Side-chain changes in a minibinder against a stress-response A/B barrel protein

A proline on a helical stretch of the target sits at the centre of this binding site, with side chains from several binder strands gathered around it. The target is a stress-response A/B barrel domain-containing protein from Alphaproteobacteria, and the binder is an 88-residue minibinder.

Target sequence: MTVQHIVMLEFNDGVDEDTRMTSLRAVEGLKDKIDGIERIESGKDFSGRAGEFTHAVIVTMRDREVLSAYGPHPAHKEVQGLLGPVVKTLWVIDFEPS

Starting binder sequence: GLTITPVAKLTTVKVNGVTYNIYLVTLTDDDGNEETVSALVDADKTLPTFTVDEFEDKEADDDGNKRPVLGVVRKGDLPVILHKDLNF

This is the structural model for those sequences.
């Protein structure tokens, strides 16, 4: 059963647009570095209903074993370190589709 | 003390008009415990290995929000801003 890994994030106000885009490309690049990721999509909110969150990332994984491997994966750790200084707030929801 | 050892330069970022390098660094305490975190350093400076006696912890409260800043250490007049890895 696939796992949907959903991230809502807010960049710090002072982070320039090129840095924001480079950060999201690094997250999207994980698809090519971590086995079992089926797709990664990210985008800027346009709803006006996301509170302080500016962007979302959706990672579709083959199963819970992929999610367990994803967390400690060296490529993921590198992206976590890159995002730490530029992301103000984020929330994560993991679910298996009903 | 706390020893800060640069592992890699990850990228360069611009925040509020200031350009920083982001380094991956290892923090090593006197017992040899290690932690890997991110460090922001002014882009015109090179981050050396260095040791401090203490650092300022900017985690003044923990209300469950994700706080990226772990604290500040200094190599002379060079501030080094340490950040927690984001959990996602």
């Amino acid at each position: 059963m696939t796992v949907q890994h959903i991230v809502m994030l807010e960049f710090n106000d002072g982070v320039d647009e090129d840095t924001r885009m480079t950060s999201l490309r690094a997250v999207e690049g994980l698809k090519d570095k971590i086995d079992g990721i089926e797709r990664i999509e990210s985008g800027k909110d346009f709803s006006g209903r996301a509170g302080e969150f500016t962007h979302a990332v959706i990672v579709t994984m083959r199963d819970r074993e992929v999610l367990s491997a994803y967390g400690p994966h060296p490529a993921h750790k590198e992206v976590q370190g890159l995002l730490g200084p530029v992301v103000k707030t984020l929330w994560v929801i993991d679910f298996e589709p009903s | 003390g706390l020893t800060i050892t640069p592992v890699a330069k990850l990228t360069t970022v611009k925040v509020n008009g200031v350009t920083y390098n982001i380094y991956l660094v290892t923090l090593t305490d006197d017992d040899g415990n290690e932690e890997t975190v991110s460090a922001l350093v002014d882009a015109d400076k090179t981050l050396p290995t260095f040791t401090v006696d203490e650092f300022e912890d900017k985690e003044a409260d923990d209300d469950g929000n994700k706080r990226p800043v772990l604290g500040v250490v200094r190599k002379g007049d060079l501030p080094v801003i340490l950040h927690k890895d984001l959990n996602f």

All structures and effects on binding here are computed rather than measured. Each mutant is made from, and compared with, the baseline, meaning the best design so far.

1. Binder Leu10 rests against target Glu78, Gly81 and Leu82, while binder Ser38 touches Gly81 and Pro85 and hydrogen-bonds to the Gly81 backbone. Do Leu10Tyr and Ser38Leu together affect binding? Prediction: They seem to, as modelled binding weakens. The mutant cannot be placed reliably on the target. Added bulk or loss of the serine hydroxyl could be responsible.

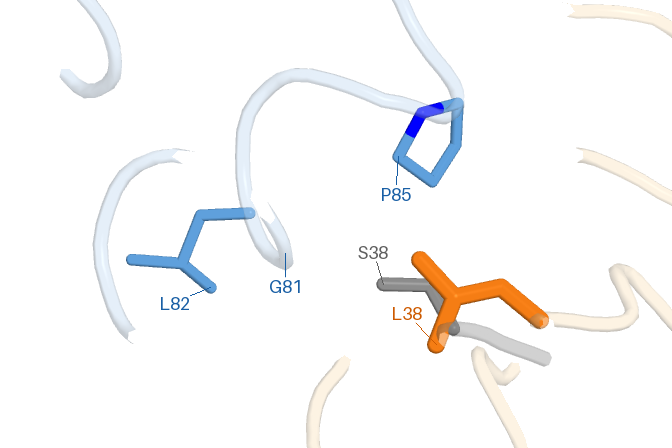
Ser38Leu beside target Gly81, Leu82 and Pro85, with the old side chain gray, the new one orange and target residues blue. Only one of the repeated predictions is pictured each time, with dashes for its possible hydrogen bonds; the description keeps to bonds found in a majority of the models.

2. Binder Val15 touches target Gly14. Binder Leu86 lies against target Leu83, Gly84, Val87 and Leu90, and its backbone hydrogen-bonds to Gln80. What do Val15Ile and Leu86Ala do to binding? Prediction: They strengthen computed binding, and both enter the baseline. Ile15 only grazes the target. Ala86 keeps Leu83 and adds a backbone-to-backbone hydrogen bond with Gln80, while binder Phe88 now reaches target Val27. Alanine may let the loop sit closer, though this pair cannot separate the two changes.

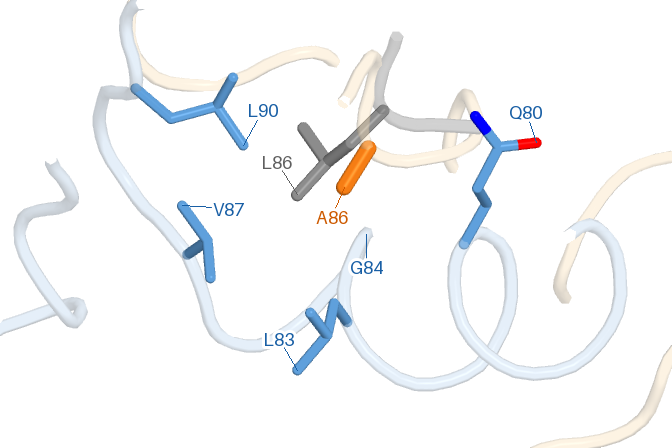
Leu86Ala with target Gln80, Leu83, Gly84, Val87 and Leu90.

3. Binder Asn16, in a loop, shares a backbone hydrogen bond with target Gly14. Does Asn16Asp improve, impair or maintain binding? Prediction: It likely maintains binding, and the baseline stays. Asp16 makes the same bond, which needs no side-chain atoms and probably explains the tolerance.

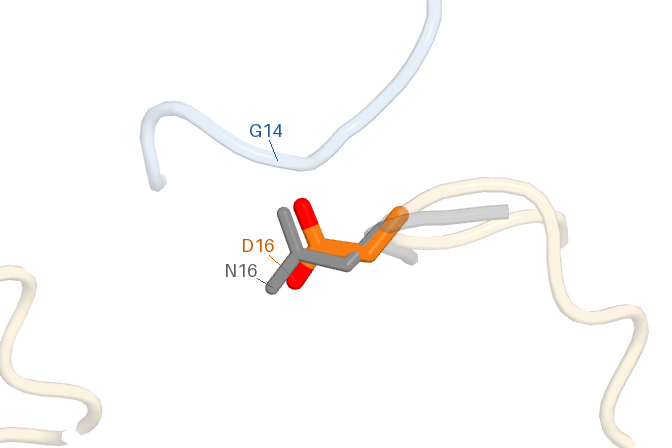
Asn16Asp beside target Gly14.

4. Binder Lys84 brushes target Gly84, and binder Ala86 bonds to target Gln80 and touches Leu83. Do Lys84Glu and Ala86Asp alter binding? Prediction: Apparently so, with weaker binding expected. No dependable bound arrangement emerges. A carboxylate may be costly to bury beside the hydrophobic Leu83, but the charge reversal at binder position 84 could also contribute.

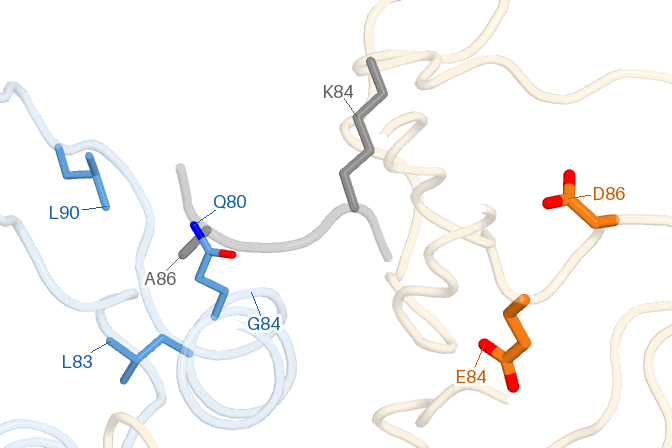
Lys84Glu and Ala86Asp laid onto the baseline's pose, with target Gln80, Leu83, Gly84 and Leu90.

5. Thr11, on the binder's first strand, contacts target Leu82. What does Thr11Ser do to binding? Prediction: Nothing notable; modelled binding holds steady, and threonine stays. Serine still reaches Leu82, suggesting that the extra methyl group contributes little.

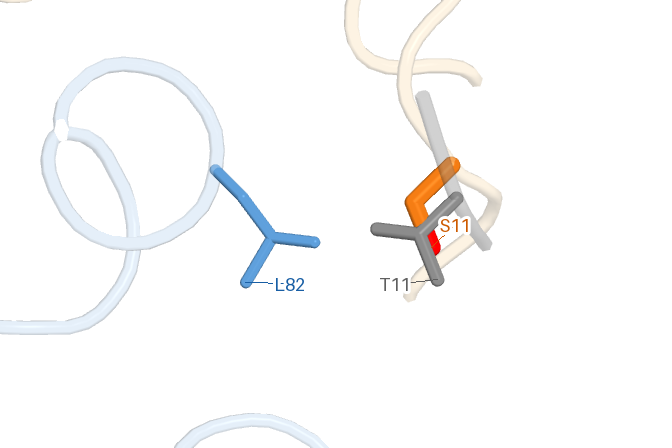
Thr11Ser beside target Leu82.

6. Ile22, on the binder's second strand, leans on target Pro85. Will Ile22Met improve, impair or maintain binding? Prediction: Binding is likely maintained, so the baseline is unchanged. Methionine keeps Pro85 and adds target Leu82, while binder Ser38 loses its packing against target Gly81. Either hydrophobic side chain seems able to cover the proline ring.

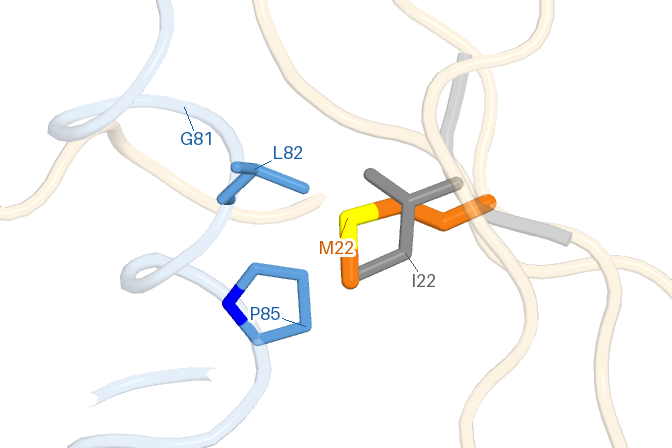
Ile22Met with target Gly81, Leu82 and Pro85.

7. The binder's terminal Phe88 nestles among target Val7, Val27, His76, Val79, Gln80, Leu83 and Leu90. Does Phe88Trp affect binding? Prediction: It seems to, as computed binding weakens. Tryptophan keeps the backbone hydrogen bonds to His76 and Gln80 and most of the packing, but no longer lies against His76. Its larger ring may fit this mostly hydrophobic pocket less well.

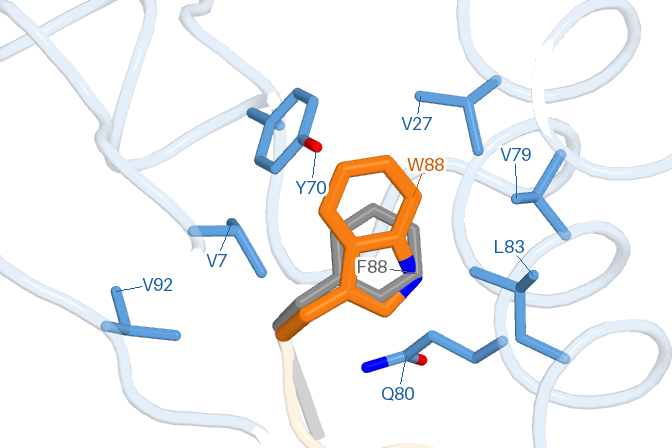
Phe88Trp among target Val7, Val27, Tyr70, Val79, Gln80, Leu83 and Val92.

8. Binder Val13, on the first strand, touches target Thr19, and binder Phe88 fills the pocket just described. What do Val13Arg and Phe88Tyr do to binding? Prediction: They weaken modelled binding greatly. The mutant's position on the target is uncertain, so its contacts offer no explanation. Burying a hydroxyl in the pocket and replacing a compact valine with a long charged chain are both plausible costs.

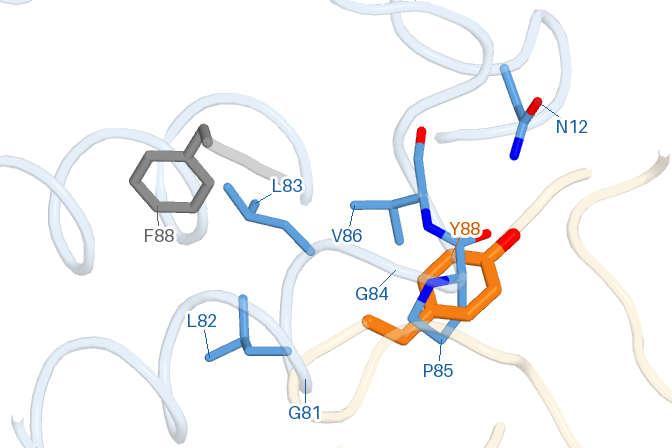
Phe88Tyr laid onto the baseline's pose, with target Asn12 and Gly81 through Val86.

9. Binder Leu40, on the third strand, contacts target Pro85, and binder Pro68, in a loop, skims target Gly84. Do Leu40Ala and Pro68Leu improve, impair or maintain binding? Prediction: They likely maintain it, and neither is kept. Ala40 loses steady contact, while Leu68 settles against target Gly84 and Val87. One hydrophobic contact may be compensating for the other.

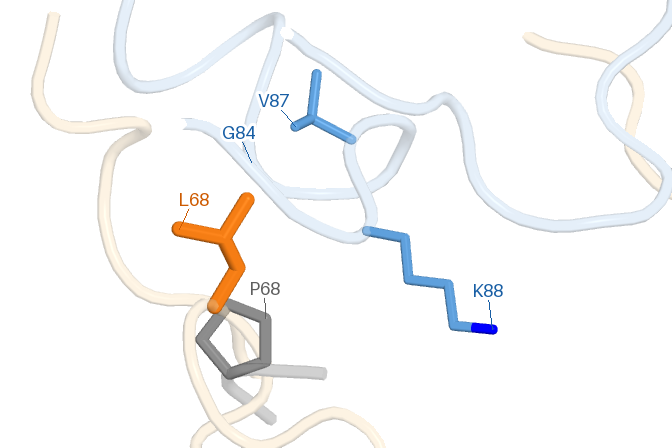
Pro68Leu with target Gly84, Val87 and Lys88.

10. Binder Asp62 sits in a loop and makes no lasting contact with the target. Does Asp62Ile affect binding? Prediction: It appears to, as computed binding improves greatly, and Ile62 joins the baseline. Isoleucine has no lasting contact either. However, neighbouring Asp63 now touches target Asn12 and hydrogen-bonds to the backbone of target Asp13, and binder Ile15 meets target Val15. The benefit is probably indirect, through a reshaped loop or less negative charge near an acidic part of the target.

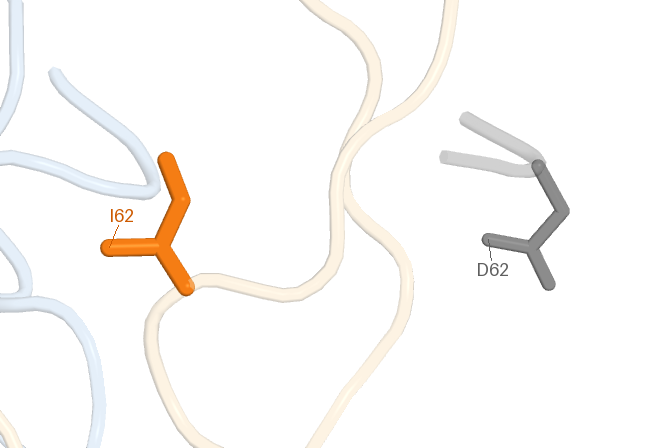
Asp62Ile, with the previous binder laid onto the new pose and no target residue near enough to draw.

11. Binder Ala86 touches target Leu83 and holds Gln80 through its backbone. What does Ala86Leu do to binding? Prediction: It weakens modelled binding sharply. Leucine regains target Gly84, Val87 and Leu90 but loses the backbone-to-backbone bond with Gln80. Binder Phe88 gives up its Val27 contact and its Gln80 bond, and binder Asn65 its bond to target Asp13. This single change suggests that bulk here props the loop away, costing more than the extra packing returns.

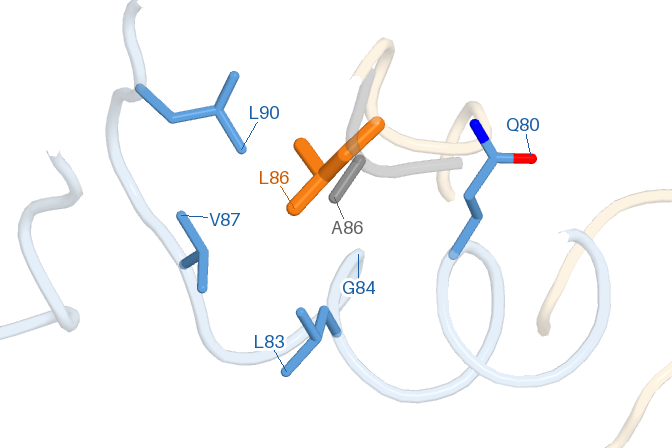
Ala86Leu with target Gln80, Leu83, Gly84, Val87 and Leu90.

12. Asp85, in the binder's terminal loop, lies against target Gln80. Does Asp85His improve, impair or maintain binding? Prediction: It likely maintains binding, and the baseline stays. Histidine touches target Gln80 and Gly81, while binder Asp63 loses its contacts with target Asn12 and Asp13. The gains and losses may cancel.

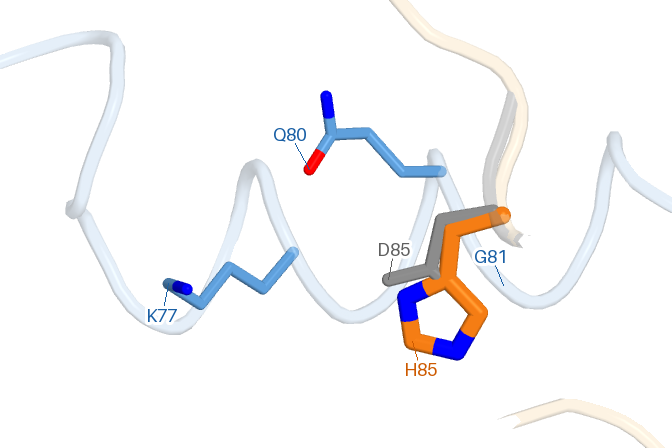
Asp85His with target Lys77, Gln80 and Gly81.

13. Binder Asp85 therefore still rests on target Gln80. Does Asp85Leu affect binding? Prediction: It seems to, with much stronger binding expected, and Leu85 enters the baseline. Leucine keeps the Gln80 contact, and binder Ala86 now presses on that residue too. Binder Ile22 and Arg67 gain packing on target Leu82 and Asn12 respectively, though some contacts elsewhere lapse. Since histidine brings no gain, a nonpolar aliphatic chain probably matters more than simply removing the charge.

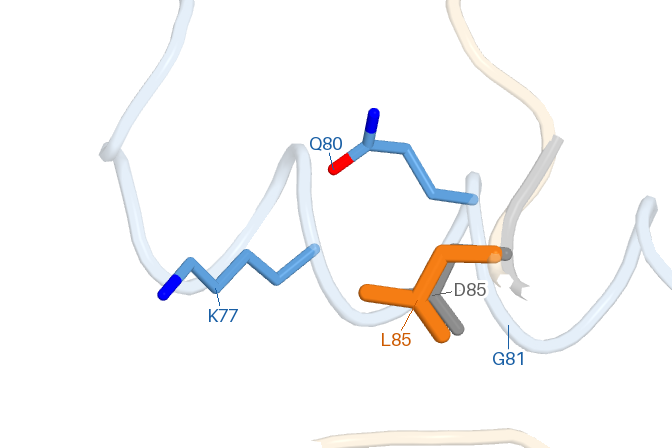
Asp85Leu with target Lys77, Gln80 and Gly81.

14. Binder Arg67, in a loop, touches and hydrogen-bonds to target Asn12, while lying near the like charge of target Lys88. What does Arg67Ser do to binding? Prediction: It weakens computed binding. Serine makes no steady contact, and binder Ile15 and Ile22 also lose packing. Arginine's reach to Asn12 apparently outweighs any repulsion from the lysine.

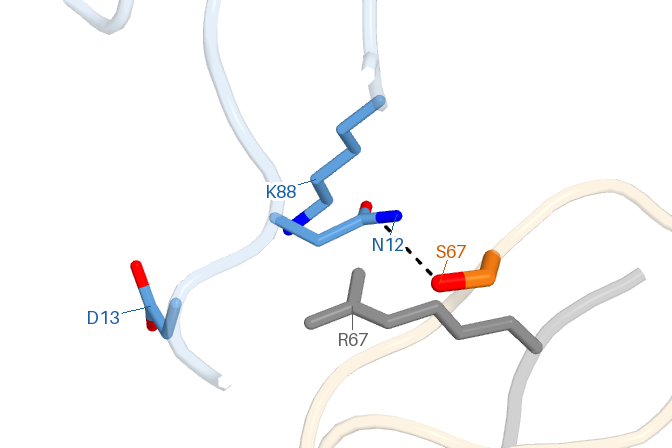
Arg67Ser with target Asn12, Asp13 and Lys88.

15. Binder Ser38 bonds to target Gly81 and touches Pro85, while binder Ala86 sits against target Gln80 and Leu83. Do Ser38Thr and Ala86Arg improve, impair or maintain binding? Prediction: They likely impair it severely. Thr38 still touches Gly81 but loses the hydrogen bond and Pro85. Arg86 keeps the Gln80 bonds and adds others to the backbone of target Val87 and Lys88. Branching at binder position 38, bulk and charge at 86, or both may outweigh those additions.

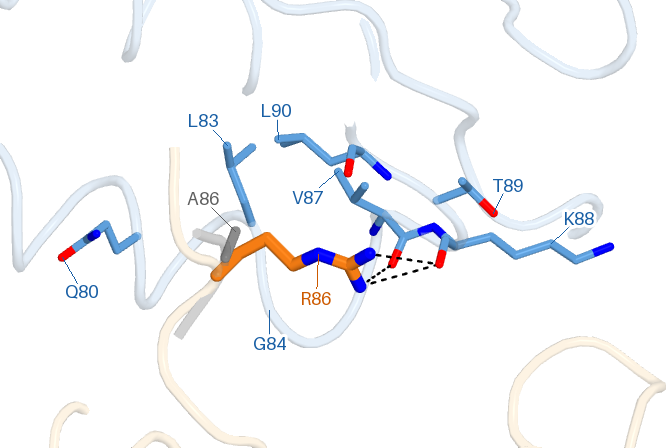
Ala86Arg with target Gln80, Leu83, Gly84 and Val87 through Leu90.

16. Binder Ser38 hydrogen-bonds to the target's Gly81 backbone, and binder Asn65 lightly brushes target Asp13. Do Ser38Val and Asn65Asp affect binding? Prediction: They seem to, as modelled binding weakens greatly. Val38 touches target Gly81 and Pro85 but has no hydroxyl for the bond. Asp65 makes no steady contact, and binder Ile15 and Ile22 lose packing. The missing bond and repulsion between the two aspartates are both possible causes.

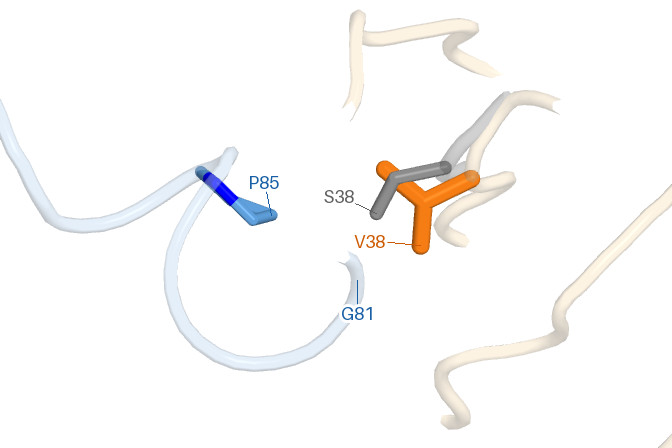
Ser38Val beside target Gly81 and Pro85.

The best design is mutant 13, which carries Val15Ile, Asp62Ile, Asp85Leu and Leu86Ala. Its interface is modelled with confidence, and it is predicted to bind far better than the starting design.

Final binder sequence: GLTITPVAKLTTVKINGVTYNIYLVTLTDDDGNEETVSALVDADKTLPTFTVDEFEDKEADIDGNKRPVLGVVRKGDLPVILHKLANF

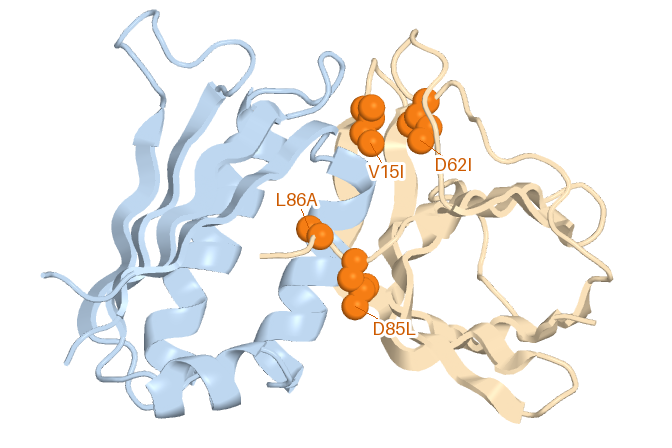
The whole final complex, with the target pale blue, the binder pale orange and side chains that differ from the start as orange spheres.

The predictions favor a binder whose terminal loop lies close along the target's helical face: leucine at 85 against target Gln80, a small alanine at 86 with its backbone bonded to that glutamine, and phenylalanine at 88 in the hydrophobic pocket. Toward the target's Asn12 loop, they favor arginine at binder position 67 and, apparently indirectly, isoleucine over aspartate at 62.

On the binder's strands, hydrophobic Leu10, Ile22 and Leu40 cover the patch around target Leu82 and Pro85, and Ser38 bonds to target Gly81. That serine looks worth keeping, although every replacement for it comes with a second change. Binder positions 11, 16 and 22 tolerate similar side chains. The predictions argue against leucine at 86, tryptophan at 88 and serine at 67. Less certainly, because the evidence comes from paired changes, they also disfavor charge at 86, arginine at 13 and tyrosine at 10 or 88.